User: The target is a bacterial plasmid stabilization protein: MSKPLQVEVSALAAAQILAAEAWWRLNRPKAPNAIREELERASSLLATQPQIGTRARNVSLLGVRRLHLARIRYDVYYRVVAMPKQLEILAFWHTSRGINPPI

The starting minibinder is: MRIVRVPIDENMSEEEAVRLAEFFASVFFGGDSGDSDLKIIVRQKRYPSSDGEEILEITLYVKTRKNGEEAKLILPVETRYRR

Here is the predicted structure of the unmutated complex.
Amino acid sequence: MSKPLQVEVSALAAAQILAAEAWWRLNRPKAPNAIREELERASSLLATQPQIGTRARNVSLLGVRRLHLARIRYDVYYRVVAMPKQLEILAFWHTSRGINPPI
Amino acid sequence: MRIVRVPIDENMSEEEAVRLAEFFASVFFGGDSGDSDLKIIVRQKRYPSSDGEEILEITLYVKTRKNGEEAKLILPVETRYRR
Repeated sequence: MSKPLQVEVSALAAAQILAAEAWWRLNRPKAPNAIREELERASSLLATQPQIGTRARNVSLLGVRRLHLARIRYDVYYRVVAMPKQLEILAFWHTSRGINPPI
Repeated sequence: MRIVRVPIDENMSEEEAVRLAEFFASVFFGGDSGDSDLKIIVRQKRYPSSDGEEILEITLYVKTRKNGEEAKLILPVETRYRR
């Protein structure tokens, strides 16, 4: 079994995740931990299988992929970089917004 | 050791940083085993900027029980305090 990638979360993505978690906890009290649970699943998958997302053609950065989290209706934008090899979490973006993440 | 770097927002207190570290630790280290026993060590470094503003760098070291491994969660923050 391959070793999971090290992870770097961008300042933008960290802020977006925290805002989404706070909003979800307040506005979806029947499933208050859904953001954490879905991110937990996503981070585990992406750390070992980063190719599972689709190419993100809606952003300026190159090499970005996105993973759709249907339960919570968010996309995780990420990429794998070299030197050091790691997974970068670049954005956490609600799929119903009419604009692309500013990356 | 598994390392995760998460920058966090300015004006965050030590208590908020610990809660945030617990959240991200559960995201990145808790999902494999359901391990809820996390030990978090917070280190804050304060140094002045050229304008007399204070810059706070917060590094969180997280020790988990999963398989007896130590894990490190680093939350470097570029923050500016006006106090």

Where do they meet?

Advisor: The site spans the target's strand around V7 to V9 and helical surfaces including A14, I17, L18, L39, E40 and S43. The binder's first strand pairs with that strand, while its first helix lies against the helices. All structures and binding outcomes here are computed predictions, not measurements.

User: What do the binder mutations I3V and P48I do?

Advisor: This variant is predicted to bind far better and becomes the parent sequence. V3 keeps the backbone pairing with target V7 but loses a hydrogen bond to target Q6. Position 48 has no stable target contact either way. Replacing proline may steady the binder's second strand, but the contacts don't explain the gain.

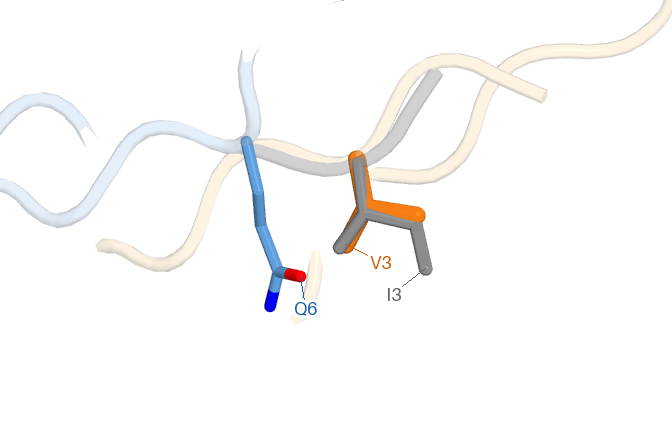
I3V beside target Q6, with the old side chain gray, the new one orange and target residues blue. Dashes in these pictures mark polar contacts in a single prediction; the text follows the consensus of the predictions, so the two can differ.

User: What about S26G with E69R?

Advisor: The pair scores far below the parent sequence, which stays. No reliable bound structure emerges. S26 only grazed target R36 and E40, and E69 had no lasting contact, so lost contacts offer little explanation.

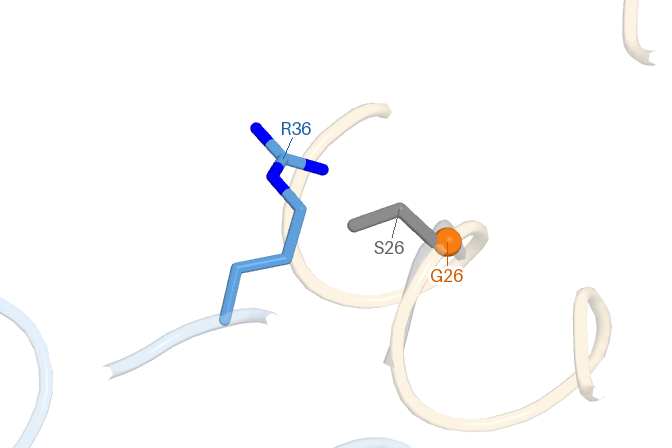
S26G with target R36.

User: And P7H, D32I and E78R?

Advisor: The calculation favors this variant, and all three mutations join the parent sequence. P7 rested on target S10 and A11. H7 keeps the A11 contact, hydrogen-bonds to target E8 and pairs with target V9 through its backbone. Unlike proline, histidine has a backbone NH, which plausibly extends the strand pairing. Positions 32 and 78 lose faint contacts, and binder S26 gains a hydrogen bond to target R36. No mutation can be credited alone.

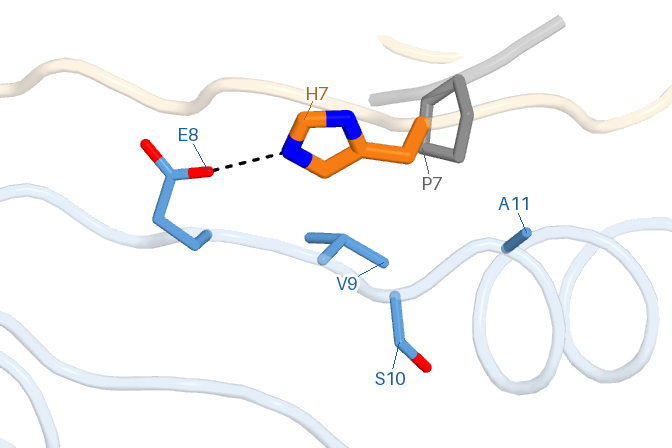
P7H with target E8, V9, S10 and A11.

User: How do V27L, F28A and F29L fare?

Advisor: Predicted binding is far worse, so they are dropped. L27 still meets target L39 and adds E40, while position 29 loses only a glancing contact. A28 gives up the ring's packing against target V9 and S43, probably leaving a gap.

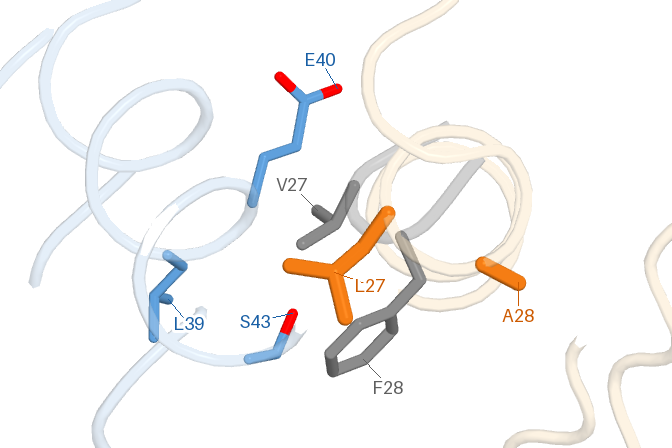
V27L and F28A with target L39, E40 and S43, the old binder overlaid on the new pose.

User: What happens with V3M and R5K?

Advisor: They score level with the parent sequence and aren't kept. Both positions retain their backbone bonds and their packing on target Q6 and E8, respectively. Strand pairing uses main-chain atoms, which may explain the tolerance.

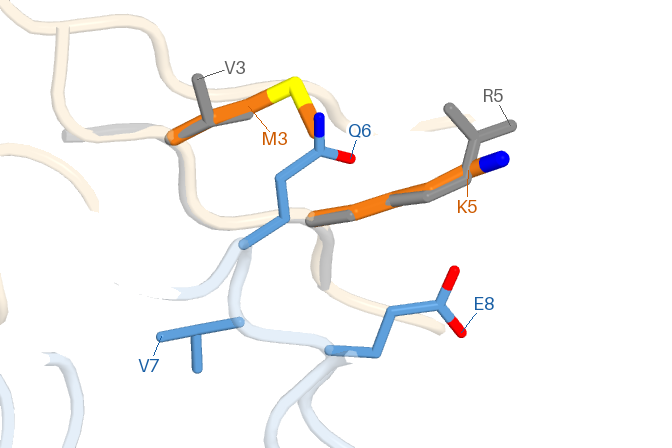
R5K and V3M with target Q6, V7 and E8.

User: And R2K with H7L?

Advisor: The calculation has no real preference, so the parent sequence stands. K2 trades a salt bridge with target E40 for hydrogen bonds to target S43 and S44. L7 loses the hydrogen bond to target E8 but packs there and still pairs with target V9, suggesting histidine itself is dispensable.

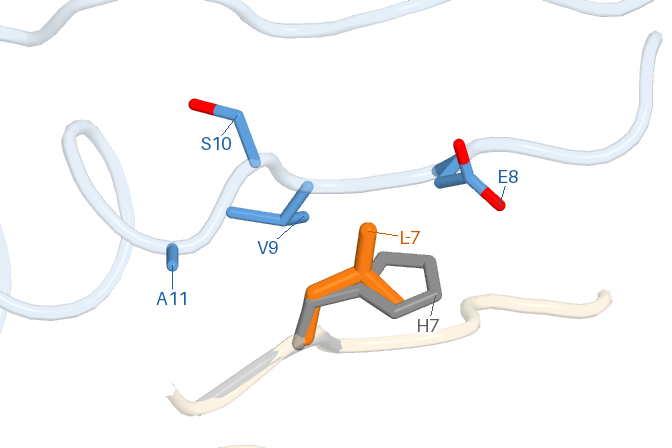
H7L with target E8, V9, S10 and A11.

User: What about R2Y and F28Q?

Advisor: This variant is strongly disfavored by the calculation and discarded, with no dependable binding pose. Tyrosine cannot form R2's salt bridge to target E40, and glutamine puts a polar group where F28 met hydrophobic target V9. Either could matter.

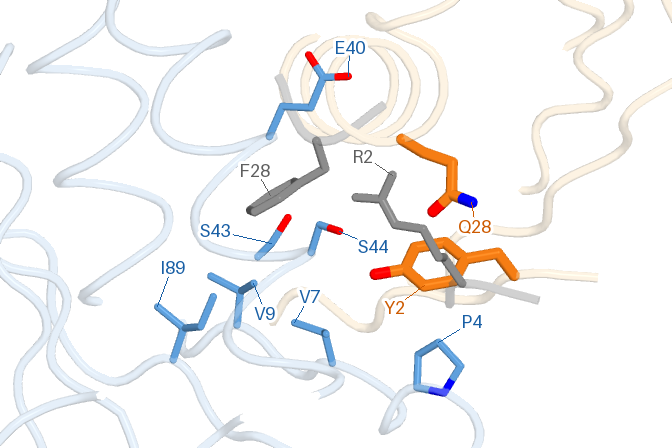
R2Y and F28Q with target residues including V7, V9, E40 and S43.

User: How about V3I, R5N and F28H?

Advisor: They score far below the parent sequence and are set aside. The binder shifts, and I3 only skims target Q6 and V7. N5 keeps its pairing and adds a hydrogen bond to target E8. H28 loses target V9 and S43, so a smaller, more polar ring may be a poor substitute.

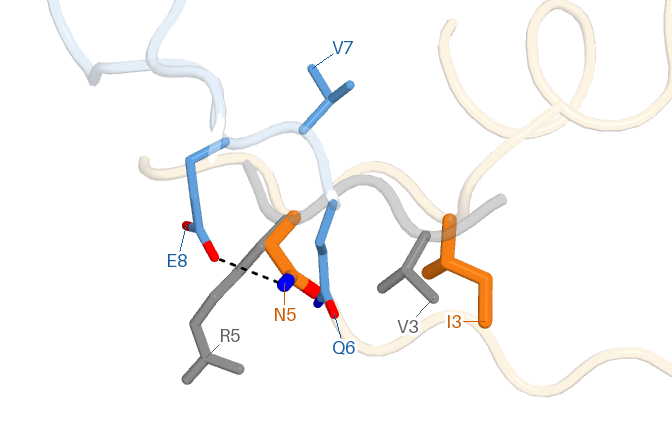
R5N and V3I with target Q6, V7 and E8.

User: And I8Y, S26G and R83N?

Advisor: Predicted binding is about unchanged, and none is kept. Y8 reaches target L18, G26 loses the hydrogen bond to target R36, and position 83 stays out of contact. Since S26G is tolerated here, E69R becomes the likelier cause of the earlier drop, though the parent sequence differs.

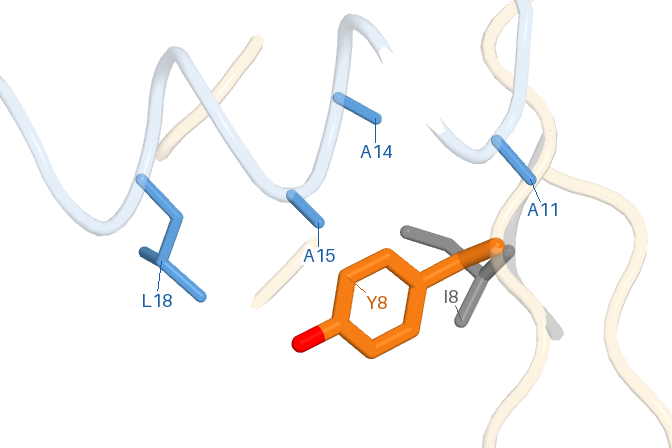
I8Y with target A11, A14, A15 and L18.

User: What do R5Q, F23D and S26P do?

Advisor: The variant is predicted to bind far worse and is dropped; its placement is uncertain. R5 lay against target E8, F23 against L18 and E21, and S26 bonded to R36. Aspartate may repel target E21, and proline may disrupt the binder's helix.

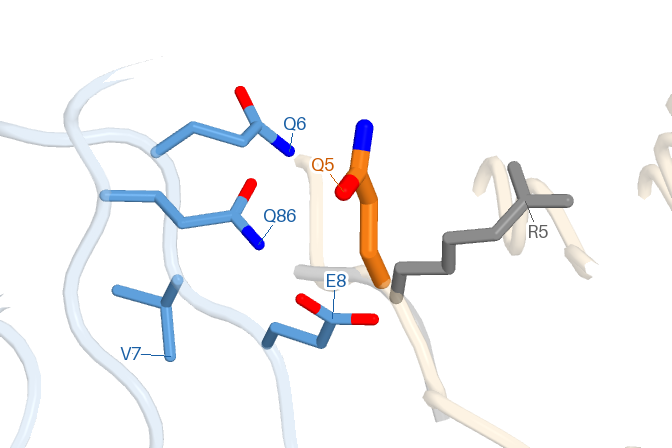
R5Q with target Q6, V7, E8 and Q86.

User: What about I8L with G31D?

Advisor: The pair scores about the same as the parent sequence, which remains. L8 settles against target A14, which I8 only brushed, and position 31 loses its faint contact with target E40. Both seem peripheral.

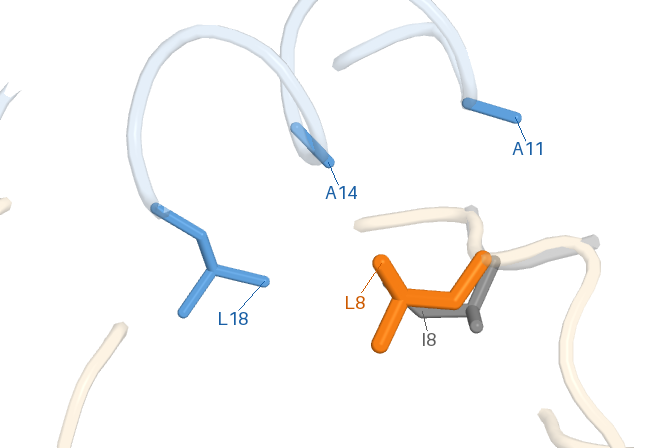
I8L with target A11, A14 and L18.

User: And R2K with F24M?

Advisor: The calculation strongly disfavors them, so neither stays. M24 still meets target A14 and I17, but K2 loses its contacts and binder V3 unpairs from target V7. R2K was tolerated alongside H7L, so suspicion falls on flexible methionine replacing a rigid ring.

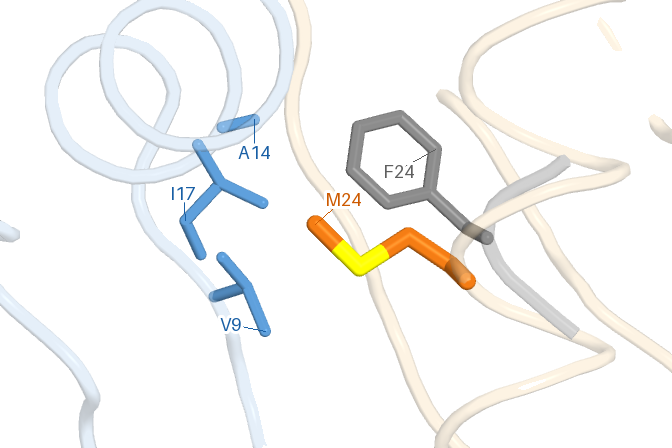
F24M with target V9, A14 and I17.

User: How do F24M and F28Y fare?

Advisor: They score far below the parent sequence and are rejected. M24 only grazes target V9 and I17. Y28 keeps target S43 but moves from V9 to V7. Its hydroxyl may fit poorly, though F24M could account for the loss.

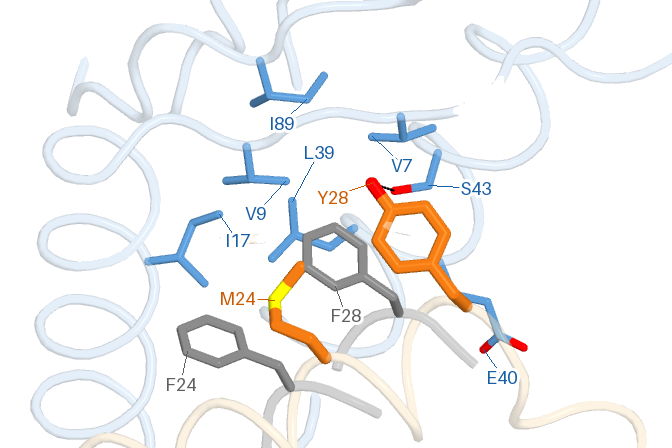
F28Y and F24M with target residues including V7, V9, I17 and S43.

User: What about D9P, F23K and I32V?

Advisor: This variant is neither favored nor disfavored, and isn't adopted. P9 packs against target A11, and V32 stays out of contact. K23 loses target E21 but keeps L18, presumably through its hydrocarbon stem, so position 23 seems not to need a ring.

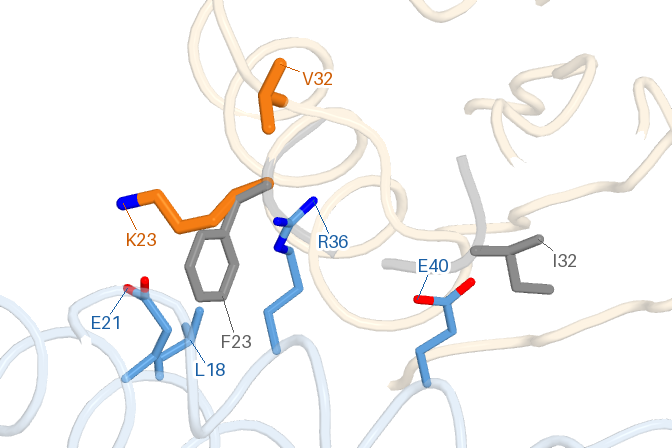
F23K and I32V with target L18, E21, R36 and E40.

User: And V3I, I8Y and I32L?

Advisor: They score on a par with the parent sequence, which holds. I3 keeps its contacts with target Q6 and V7, Y8 again reaches target L18, and L32 makes no stable contact. Tolerating isoleucine at 3 hints that P48I drove the first gain.

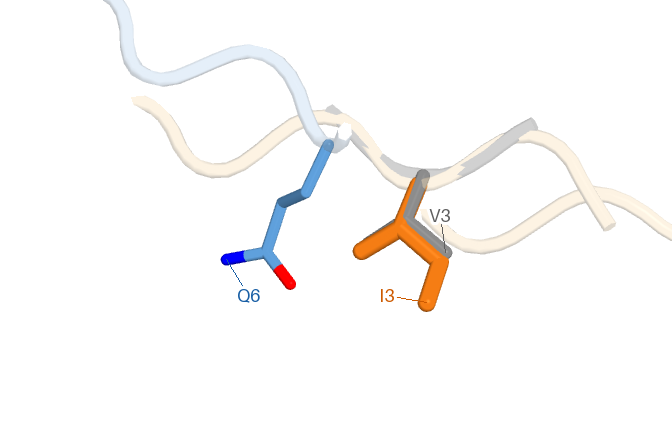
V3I with target Q6.

User: What happens with V27A and I32R?

Advisor: The variant is predicted to bind about as well and isn't carried forward. A27 loosens its contact with target L39, which binder F28 now meets, and R32 reaches target E37. These changes may offset one another.

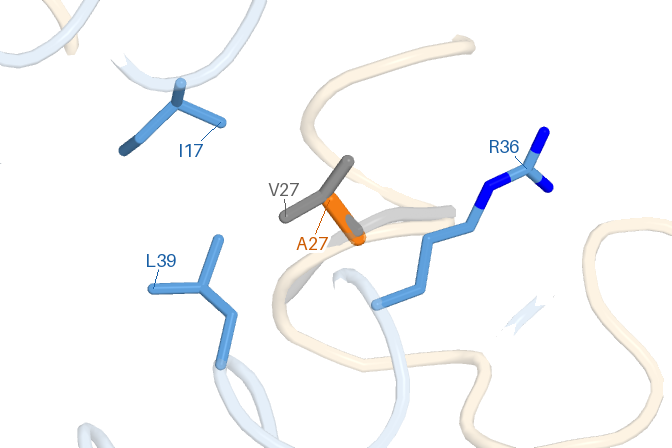
V27A with target I17, R36 and L39.

User: How about R2E and V27F?

Advisor: These are heavily disfavored by the calculation and left out, with no trustworthy complex. Glutamate could repel target E40, R2's former partner, and phenylalanine may be too bulky where valine met target L39.

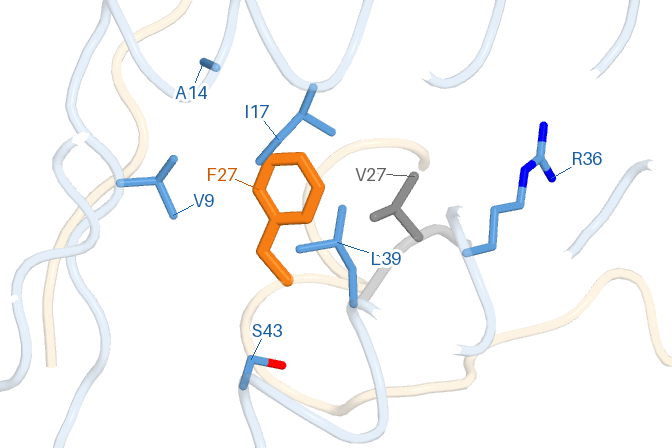
V27F overlaid on the earlier design's pose, with target residues including I17, R36, L39 and S43.

User: And F24M with F28L?

Advisor: Predicted binding is far worse, and the parent sequence stays. M24 loses target A14 and I17, while L28 loses V9 and only skims E40 and S43. Hydrophobicity alone seems insufficient without the rings' size and shape.

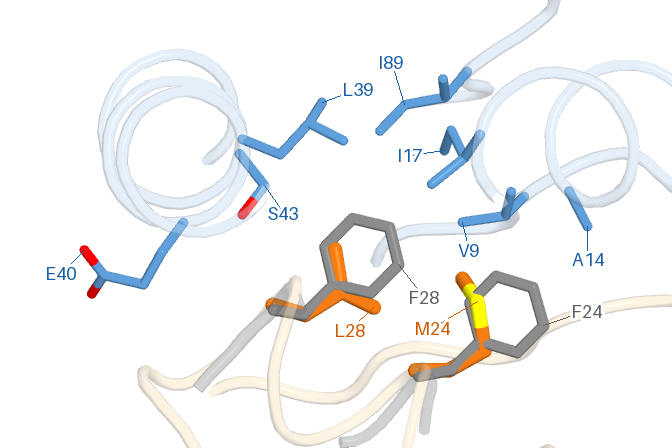
F28L and F24M with target residues including V9, A14, I17 and S43.

User: What about V4I, R5Y and G31K?

Advisor: They score much like the parent sequence and aren't kept. I4 still packs on target V7, and K31 has no lasting contact. Y5 preserves the backbone bonds and lies against target Q6 and E8, so a positive charge seems unnecessary there.

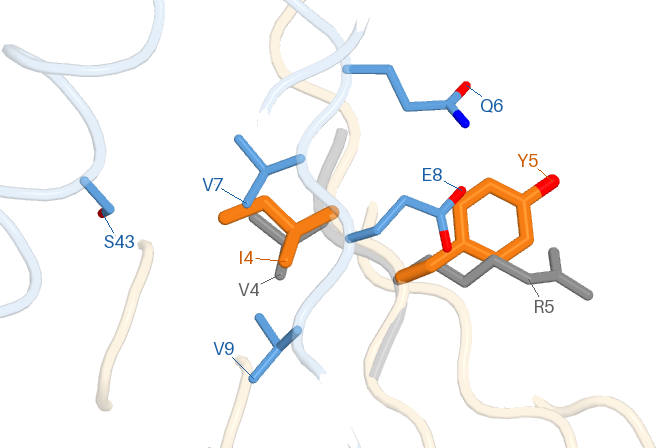
R5Y and V4I with target Q6, V7, E8, V9 and S43.

User: Which design is best overall?

Advisor: The one carrying I3V, P48I, P7H, D32I and E78R, which scores far above the start and has a confidently predicted interface: MRVVRVHIDENMSEEEAVRLAEFFASVFFGGISGDSDLKIIVRQKRYISSDGEEILEITLYVKTRKNGEEAKLILPVRTRYRR

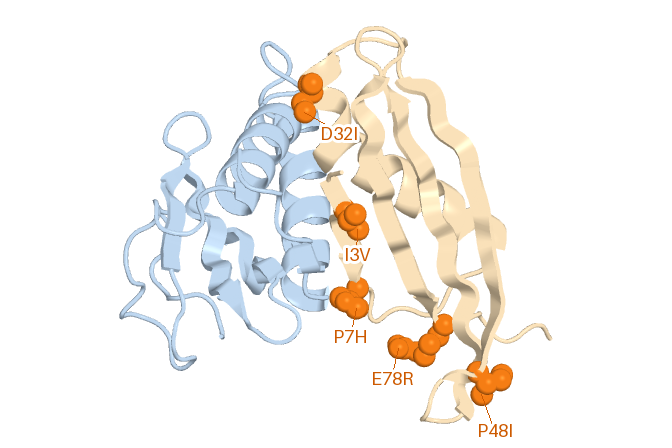
The final complex, with the target pale blue, the binder pale orange and side chains that differ from the start as orange spheres.

User: What does this target want from a binder?

Advisor: The predictions favor a binder strand whose positions 3, 5 and 7 pair with the backbone of target V7 and V9. Those side chains can vary, though proline at 7 is probably best avoided. Hydrophobic residues at binder positions 4 and 6 cover the same two valines.

On the binder's helix, they favor F24 against target A14 and I17, and F28 against target V9 and S43. Every variant replacing either scores far lower, although none changes one alone. Binder position 27 suits a small hydrophobic residue near target L39, position 23 a side chain long enough to reach target L18, and position 2 a positive charge near target E40. Binder positions 8, 31 and 32 are permissive.

Combinations with acidic residues at binder positions 2 or 23, proline at 26 or larger side chains at 27 are disfavored, though individual blame remains uncertain.